# Nanobody design review: a Methanomicrobiales plasmid stabilization system protein

Target, plasmid stabilization system protein from Methanomicrobiales: MRAAVFFADDRIKESFLALAASTAEDAEIYRCLNEAFDALALNAFCGIQIPKRLIPKSYITKYGIDNLWKYNFHKNWRLMYSVAGDGKTVVALILEWLPHKEYERRFGY

Starting nanobody, numbered sequentially along the chain: EVQLVESGGGVVQPGGSLRLSCAASGFTSRFLRSYWYRQAAGIERELIASIRSDGSTRYADSVKGRFTISRDNSENTMYLQMNSLRAEDTGLYYCVKFYLDRGGYPTAKRVWGQGTLVTVSS

In silico complex, binder last:
């Protein structure tokens, strides 16, 4: 299912753009994120859906989402996104990207 | 620039009804989702209702069955019908609209209204 990929707000967009002009590690994350965005554009459902009961309340309050997905990329990183639709177009909303330790802390296993 | 103005708040007795309106101006190409939030004193904002461009709706458990979100297709006006009001529904009610900016780096934008006060008291 093809999708349009959007950053969920300007802060997230600016964080992504800053990666390209930062350290070599950040530039690698930037490249891998672009590949992830391309994958989501071809199929917004190619990630793994987070069970609704496990969605942090802060995501719901801040972004008004009703679903949450993760996409594994670049070793142990996760791209967090939500899927929205406008009746004709599927939208993948980019919320944040997390290294392994931060993802575990956020979702607690 | 998009601006949102809420109206319809006021004082009502428990069990009563109110209808809130949210008028949008400064039109953009489309809104992806529209929301009502509320905030009681000393509490974080609560998302209570949403309506998507396809007309589908979602509600917080605290208002499900009592509140109905709707919109006017031709006028960029959104509504919240609030029935069976309780003291716990007292608070400032915000409309929020989420639209897509397709510029060079596609980004979603959020616009908040100023809020309309709802007081439920005997």
């Amino acid at each position: 299912m093809r999708a349009a990929v959007f950053f969920a707000d300007d802060r997230i967009k600016e964080s992504f753009l800053a990666l390209a002009a930062s350290t070599a590690e950040d530039a690698e994350i930037y490249r891998c994120l672009n590949e992830a965005f391309d994958a989501l554009a071809l199929n917004a459902f190619c990630g793994i859906q987070i069970p609704k009961r496990l969605i942090p309340k802060s995501y719901i309050t801040k972004y008004g989402i009703d679903n949450l997905w993760k996409y594994n990329f670049h070793k142990n990183w996760r791209l967090m996104y939500s899927v929205a639709g406008d009746g004709k177009t599927v939208v993948a909303l980019i919320l944040e990207w997390l290294p392994h330790k931060e993802y575990e802390r956020r979702f607690g296993y | 620039e998009v601006q949102l103005v809420e109206s319809g708040g006021g004082v009502v007795q428990p069990g009563g009804s109110l209808r809130l309106s949210c008028a949008a101006s400064g039109f953009t190409s489309r809104f992806l989702r529209s929301y009502w939030y509320r905030q009681a004193a000393g509490i974080e904002r609560e998302l209570i209702a949403s309506i998507r461009s396809d007309g589908s709706t979602r509600y917080a458990d605290s208002v499900k069955g009592r509140f109905t979100i709707s919109r006017d297709n031709s006028e960029n006006t959104m509504y919240l019908q609030m029935n069976s009001l309780r003291a716990e529904d007292t608070g400032l009610y915000y409309c929020v609209k989420f639209y897509l900016d397709r510029g060079g780096y596609p980004t979603a934008k959020r616009v908040w209204g100023q809020g309309t006060l709802v007081t439920v008291s005997s």

All structures and outcomes came from computing and comparing predicted interfaces, not from measurement.

## CDR2 and CDR3

Round 1 made the binder replacements Arg52Lys and Arg110Leu. Arg52 had formed a salt bridge with target Asp66, and Arg110 had rested on target Tyr63, hydrogen-bonding to its backbone. The pair was predicted to weaken binding greatly, so the starting design remained the baseline. No reliable complex emerged to show which replacement mattered.

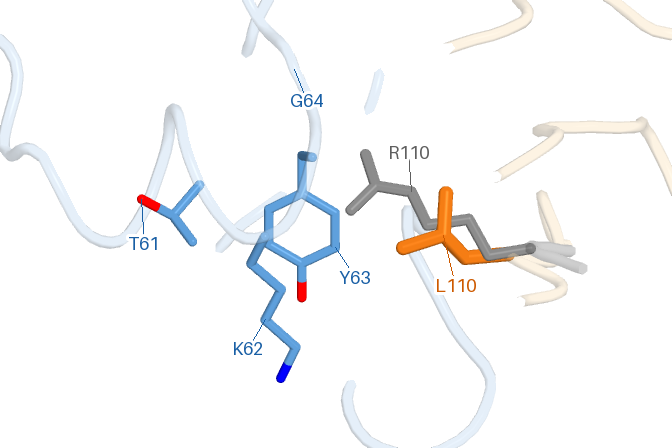
Arg110Leu near target Lys62 and Tyr63, with the old side chain gray, the new one orange and target residues blue. In every panel, a dashed line is a polar contact in that particular model; the text follows the consensus of the predictions, so the two can differ.

Round 2 combined Arg58Asn, Phe98Arg and Asp101Gln. On the target, the original residues had respectively paired with Asp66 close to the positive Lys52, contacted Leu93 and grazed Phe6. The result was expected to be a much stronger binder and became the baseline. Arg98 kept the Leu93 contact and added hydrogen bonds to the target backbone at Ala8 and Tyr63, while Asn58 shed both its salt bridge and the like-charge pairing. Either change could have helped; Gln101 stayed peripheral.

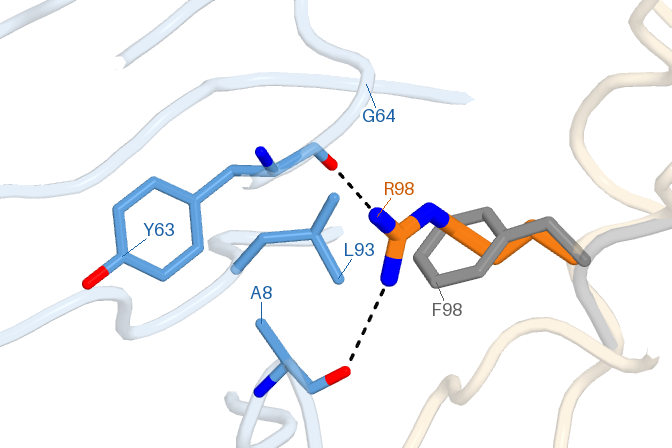
Phe98Arg among target Ala8, Tyr63 and Leu93.

Round 3 tried Arg52Ser, Gln101Ile and Ala108Tyr. Arg52 had paired with target Asp66, Gln101 had skimmed target Phe6, and Ala108 had sat against that ring, sharing a backbone hydrogen bond with target Phe7. By the model, this variant was far less likely to bind. Its placement was uncertain, perhaps through lost charge or crowding at position 108.

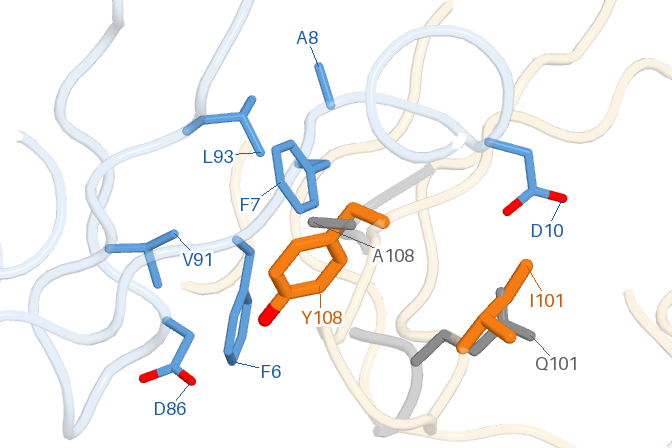
Ala108Tyr and Gln101Ile with target Phe6, Phe7 and Val91.

Round 4 introduced Arg52Tyr, Gln101Lys and Tyr105Leu, changing the partner of target Asp66, a light contact with target Phe6, and a ring lying on target Phe7, Lys13, Phe16 and Leu17. These replacements were expected to hurt and were dropped. Leu105 reached the same residues, while Tyr52 traded the salt bridge for a hydrogen bond and packing, possibly a poorer match for aspartate.

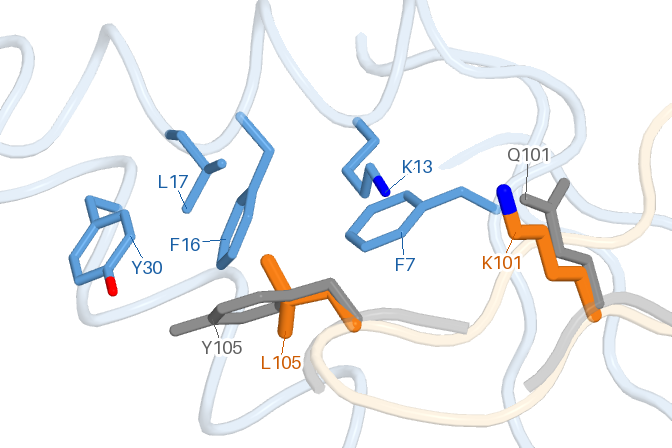
Tyr105Leu and Gln101Lys with target Phe7, Lys13, Phe16 and Leu17.

In round 5, Arg52Thr, Arg98Ser and Leu100Ile altered the residues holding target Asp66, the target backbone at Ala8 and Tyr63, and target Phe6, respectively. The set was predicted to impair binding severely and was discarded. The model found no dependable arrangement, plausibly because short side chains could not replace either arginine's reach and charge.

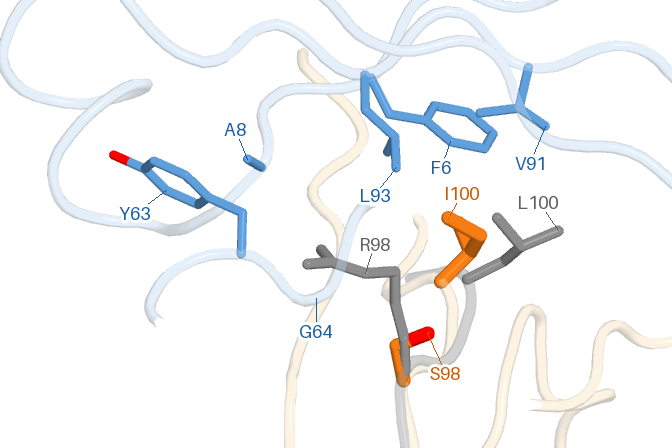
Arg98Ser and Leu100Ile near target Phe6, Ala8 and Tyr63.

## Around target Tyr63, Gly64 and the Phe6–Phe7 strand

Round 6 paired Tyr35Asn with Ala108Leu. Tyr35 had lain against target Gly64 and bonded to its backbone, while Ala108 had adjoined target Phe6 and Phe7. A far weaker binder was expected, and the baseline stood. With no trustworthy structure, the lost ring and the added bulk both remained possible causes.

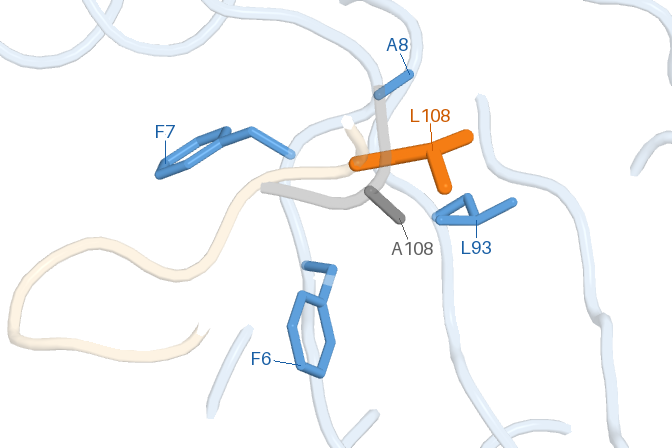
Ala108Leu beside target Phe6, Phe7 and Leu93.

Round 7 brought Ser53Val and Arg110Met. Ser53 had touched target Asp86, and Arg110 had leaned on target Tyr63 while bonding to the backbone of neighboring Lys62. The pair was predicted to strengthen binding and was carried forward. Both new residues kept their packing partners, and binder Leu32 and Leu100 also met Asp86. The lost hydrogen bond thus seemed dispensable, with nonpolar contact apparently enough here.

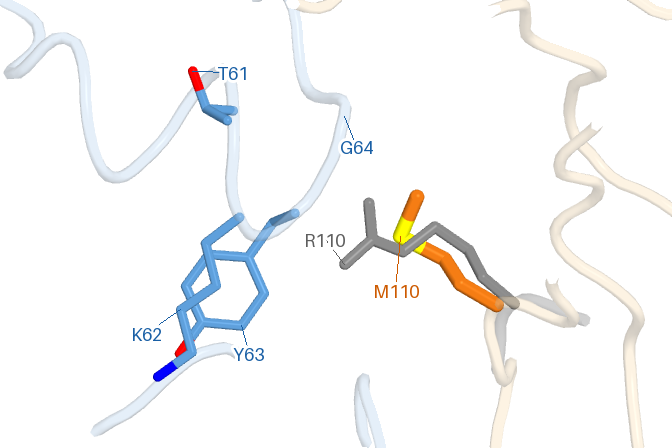
Arg110Met alongside target Lys62 and Tyr63.

Arg98Leu and Thr107Val followed in round 8. Arg98 had bonded to target Ala8 and Tyr63, and Thr107 had contacted target Phe7 and Asp9. The combination was expected to hurt badly and was not kept. Val107 met target Asp9, Asp10 and Lys13, but Leu98 only brushed target Leu93. Losing the arginine's hydrogen bonds was a likely cost.

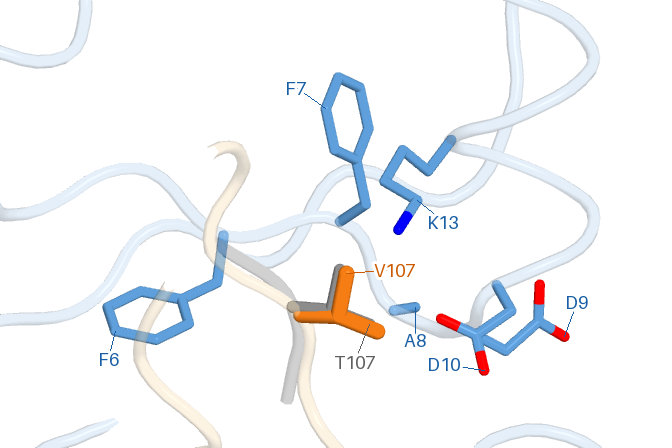
Thr107Val near target Phe7, Asp9, Asp10 and Lys13.

Round 9 tested Tyr35Arg and Tyr105Trp, replacing the rings on target Gly64 and on the target patch around Phe16. The model made binding much less likely, leaving the baseline unchanged. Both new residues retained the old contacts, so those explained little, although binder Tyr37 lost its packing and hydrogen bond with target Thr61, which may have contributed.

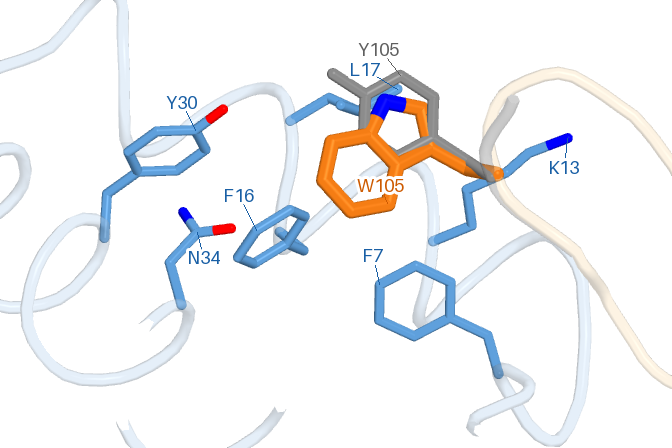
Tyr105Trp with target Phe7, Lys13, Phe16 and Leu17.

## The acidic sites at target Asp86 and Asp10

Round 10 made Arg30Phe, Arg98Trp and Leu100Trp. Arg30 had paired with target Asp86, Arg98 had held the target backbone, and Leu100 had touched target Phe6 and Asp86. Binding was predicted to weaken sharply, and none was retained. The binder could not be placed reliably; large rings may have crowded the interface while removing its polar links.

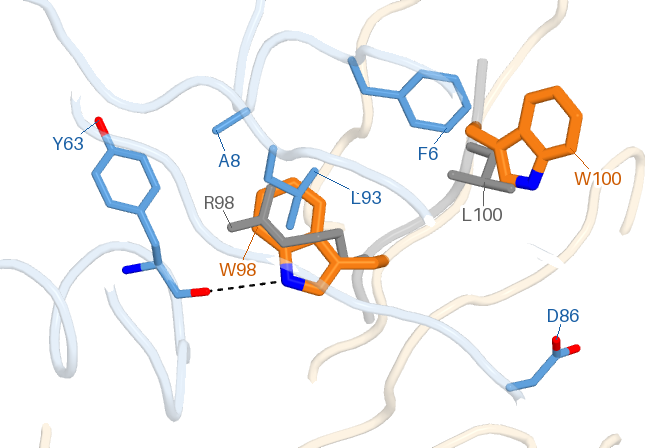
Arg98Trp and Leu100Trp among target Phe6, Tyr63, Asp86 and Leu93.

Round 11 combined Phe31Tyr, at a residue just reaching target Asp86, with Lys109Arg, at one salt-bridged to target Asp10. This design was expected to be a stronger binder and became the baseline. Arg109 kept the bridge, though near the positive target Lys13, and Tyr31 remained marginal. Binder Arg30 gained a hydrogen bond to the Asp86 backbone and contact with target Asp86 and Lys88, so the benefit may have been partly indirect.

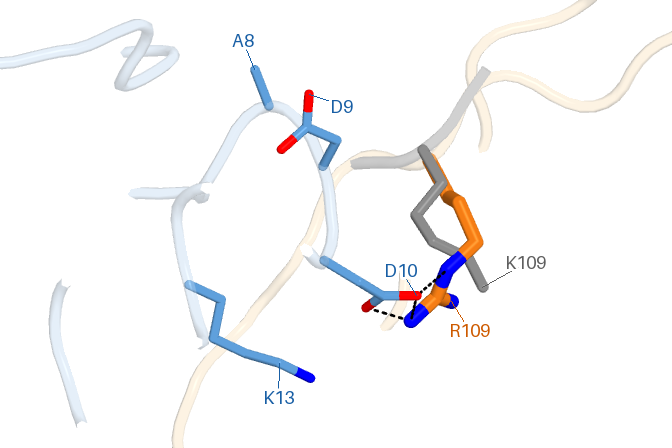
Lys109Arg beside target Asp10 and Lys13.

Round 12 tried Leu100Gln and Arg102Tyr. Both old residues had touched target Phe6 and Asp86, with Arg102 salt-bridging the latter. Predicted binding was about unchanged, and the baseline stayed. The Phe6 contacts survived, and a new hydrogen bond from Gln100 to Asp86 perhaps offset the lost bridge.

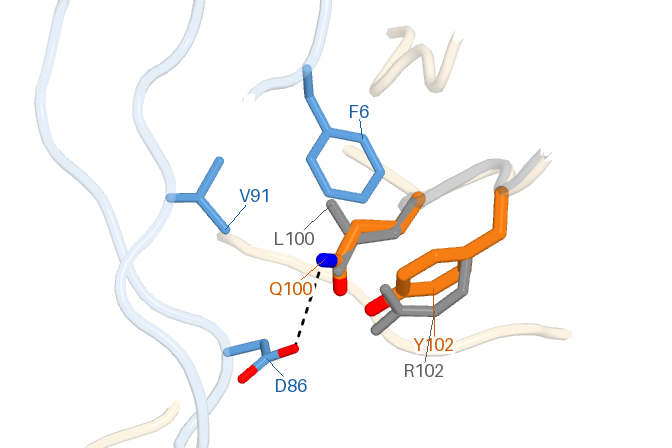
Leu100Gln and Arg102Tyr with target Phe6, Asp86 and Val91.

## CDR3 along the target's strand and helix

In round 13, Gln101Trp replaced a residue at the fringe of target Phe6, and Ala108Leu one lying directly against it. The variant was expected to be a far weaker binder and was set aside. No credible complex formed, as in the earlier leucine variant at 108, again suggesting limited room without isolating the cause.

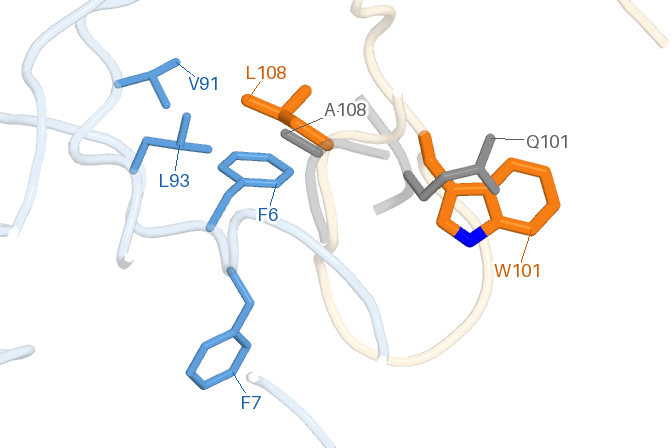
Ala108Leu and Gln101Trp near target Phe6, Phe7 and Val91.

Round 14 made Gln101Asp, at that same fringe, and Tyr105Phe, where the ring had covered target Phe7, Lys13, Phe16 and Leu17. By the model, binding was about equally likely, and neither was adopted. Phe105 kept only the Lys13 and Leu17 contacts, and Asp101 stayed peripheral. The tyrosine hydroxyl therefore appeared inessential.

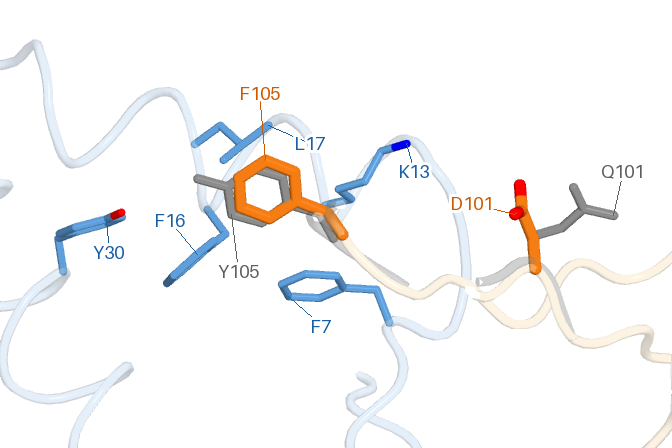
Tyr105Phe and Gln101Asp with target Lys13, Phe16 and Leu17.

Round 15 combined Leu32Tyr, Tyr105Trp and Ala108Phe. Leu32 had nestled against target Ala84, Gly85, Asp86 and Val91, Tyr105 against the target helix, and Ala108 against the strand. Together they were predicted to impair binding greatly and were dropped. Tyr32 lost Asp86 and Val91, Trp105 exchanged target Leu17 for Phe37, and binder Arg30 lost its hydrogen bond. Phe108 kept its backbone bond, but the combined bulk probably disturbed the fit.

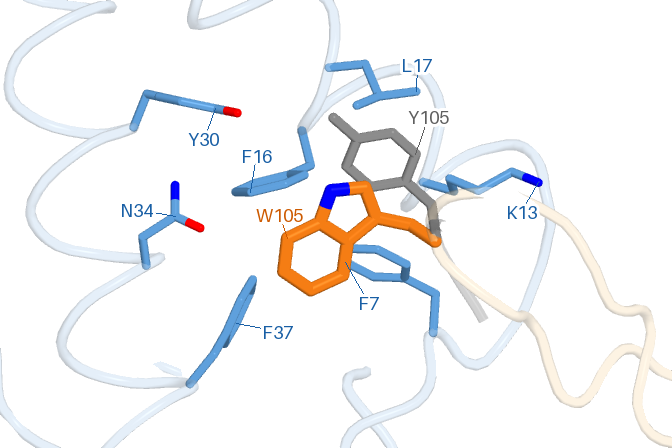
Tyr105Trp among target Phe16, Leu17 and Phe37.

Round 16 applied Tyr105His and Ala108Arg to those same helix and strand contacts. The pair was expected to hurt greatly, so the baseline held. The binder docked differently, with His105 on target Ala84 and Arg108 lacking a consistent partner. More polar side chains may have suited the original, largely hydrophobic surfaces poorly.

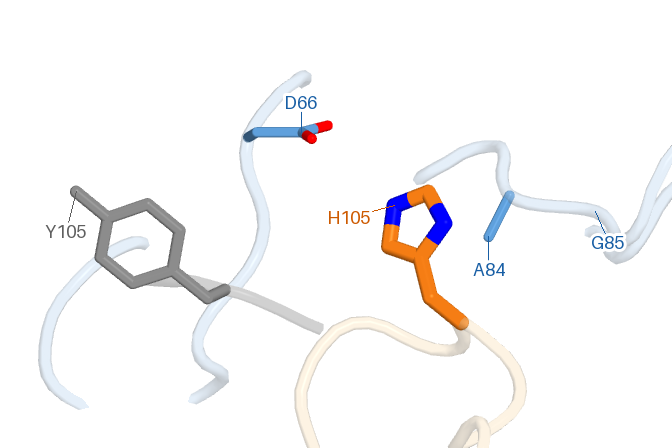
Tyr105His near target Asp66, Ala84 and Gly85, with the old binder overlaid on the new pose.

## CDR1 and the flanks of CDR3

Round 17 introduced Tyr31Arg and Leu32Asp. Tyr31 had skirted target Gly85 and Asp86, while Leu32 had covered both, plus target Ala84 and Val91. Much weaker binding was predicted, and both were rejected. Asp32 scarcely reached the target, and binder Arg30 and Arg33 lost hydrogen bonds. An acid near Asp86 probably added repulsion while giving up hydrophobic contact.

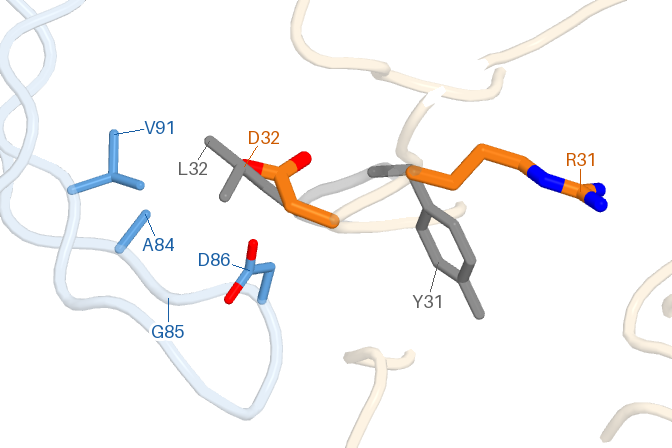
Leu32Asp and Tyr31Arg beside target Ala84, Gly85, Asp86 and Val91.

Round 18 tested Arg98Met and Thr107Ala, where the old residues had engaged target Ala8, Tyr63 and Leu93, and target Phe7 and Asp9, respectively. The design was far less likely to bind, by the model, and was not kept. Ala107 touched target Asp9, Asp10 and Lys13. Met98 preserved the Leu93 contact without the hydrogen bonds, suggesting that packing alone was insufficient, although binder Arg30 also lost contacts.

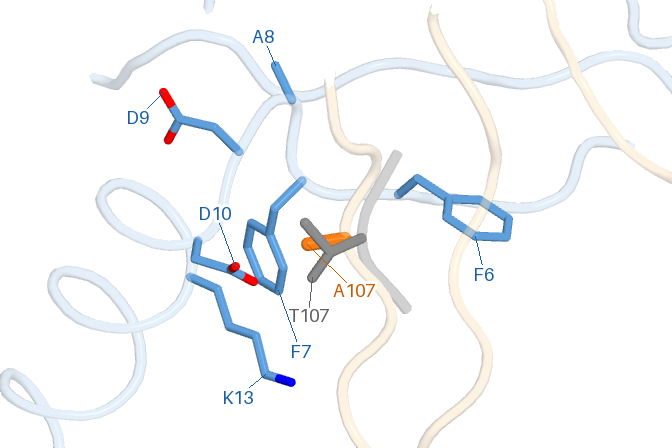
Thr107Ala near target Phe7, Asp9, Asp10 and Lys13.

Round 19 made Arg98Lys, Thr107Ser and Ala108Tyr, at residues that had together lined target Phe6 through Asp9. The set was predicted to impair binding severely and was discarded. No dependable structure resulted, so lysine's shorter reach could not be separated from the smaller residue at 107 or the larger one at 108.

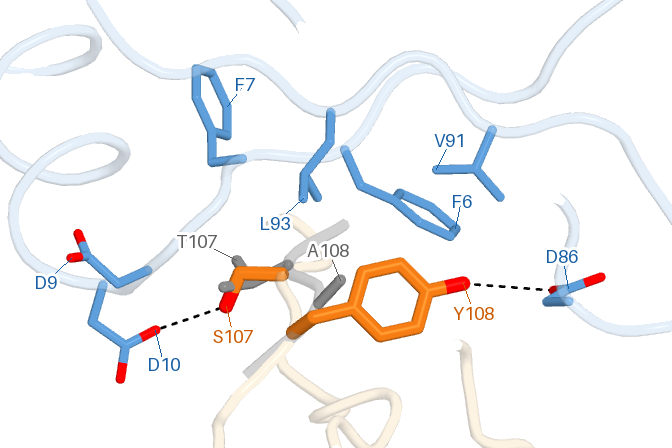
Ala108Tyr and Thr107Ser with target Phe6, Phe7 and Asp9.

## The whole interface

The best design came from round 11 and was expected to be a far stronger binder than the start. It carried Phe31Tyr, Ser53Val, Arg58Asn, Phe98Arg, Asp101Gln, Lys109Arg and Arg110Met.

Final sequence: EVQLVESGGGVVQPGGSLRLSCAASGFTSRYLRSYWYRQAAGIERELIASIRVDGSTNYADSVKGRFTISRDNSENTMYLQMNSLRAEDTGLYYCVKRYLQRGGYPTARMVWGQGTLVTVSS

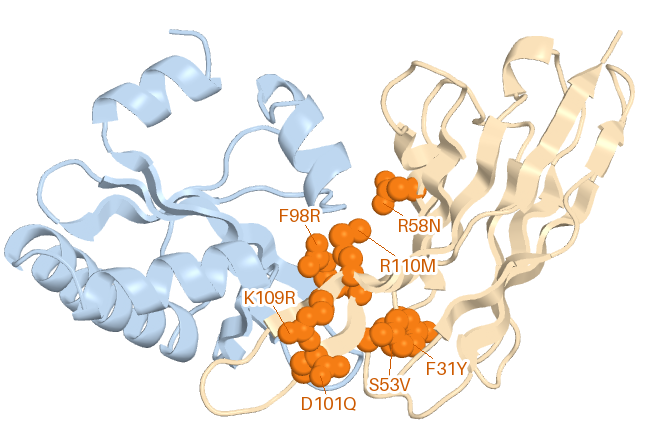
The final complex, with the target pale blue, the binder pale orange and side chains that differ from the start as orange spheres.

Because replacements always came in groups, preferences at single positions were inferences. The predictions favored binder arginines facing the target's acids: 30 and 102 at Asp86, 33 and 52 at Asp66, and 109 at Asp10. They also favored Arg98, which combined packing with hydrogen bonds to the target backbone.

Binder Pro106 and Ala108 paired with the target's Phe7 backbone, and Tyr35 and Tyr37 bonded to target Gly64 and Thr61. Nonpolar side chains suited binder positions 32, 53 and 110, and tyrosine or phenylalanine suited 105, while 100 to 102 tolerated some variation. The predictions disfavored every combination that enlarged Ala108, removed Arg52 or Arg98, replaced Leu32 or Tyr35, or put tryptophan at 105.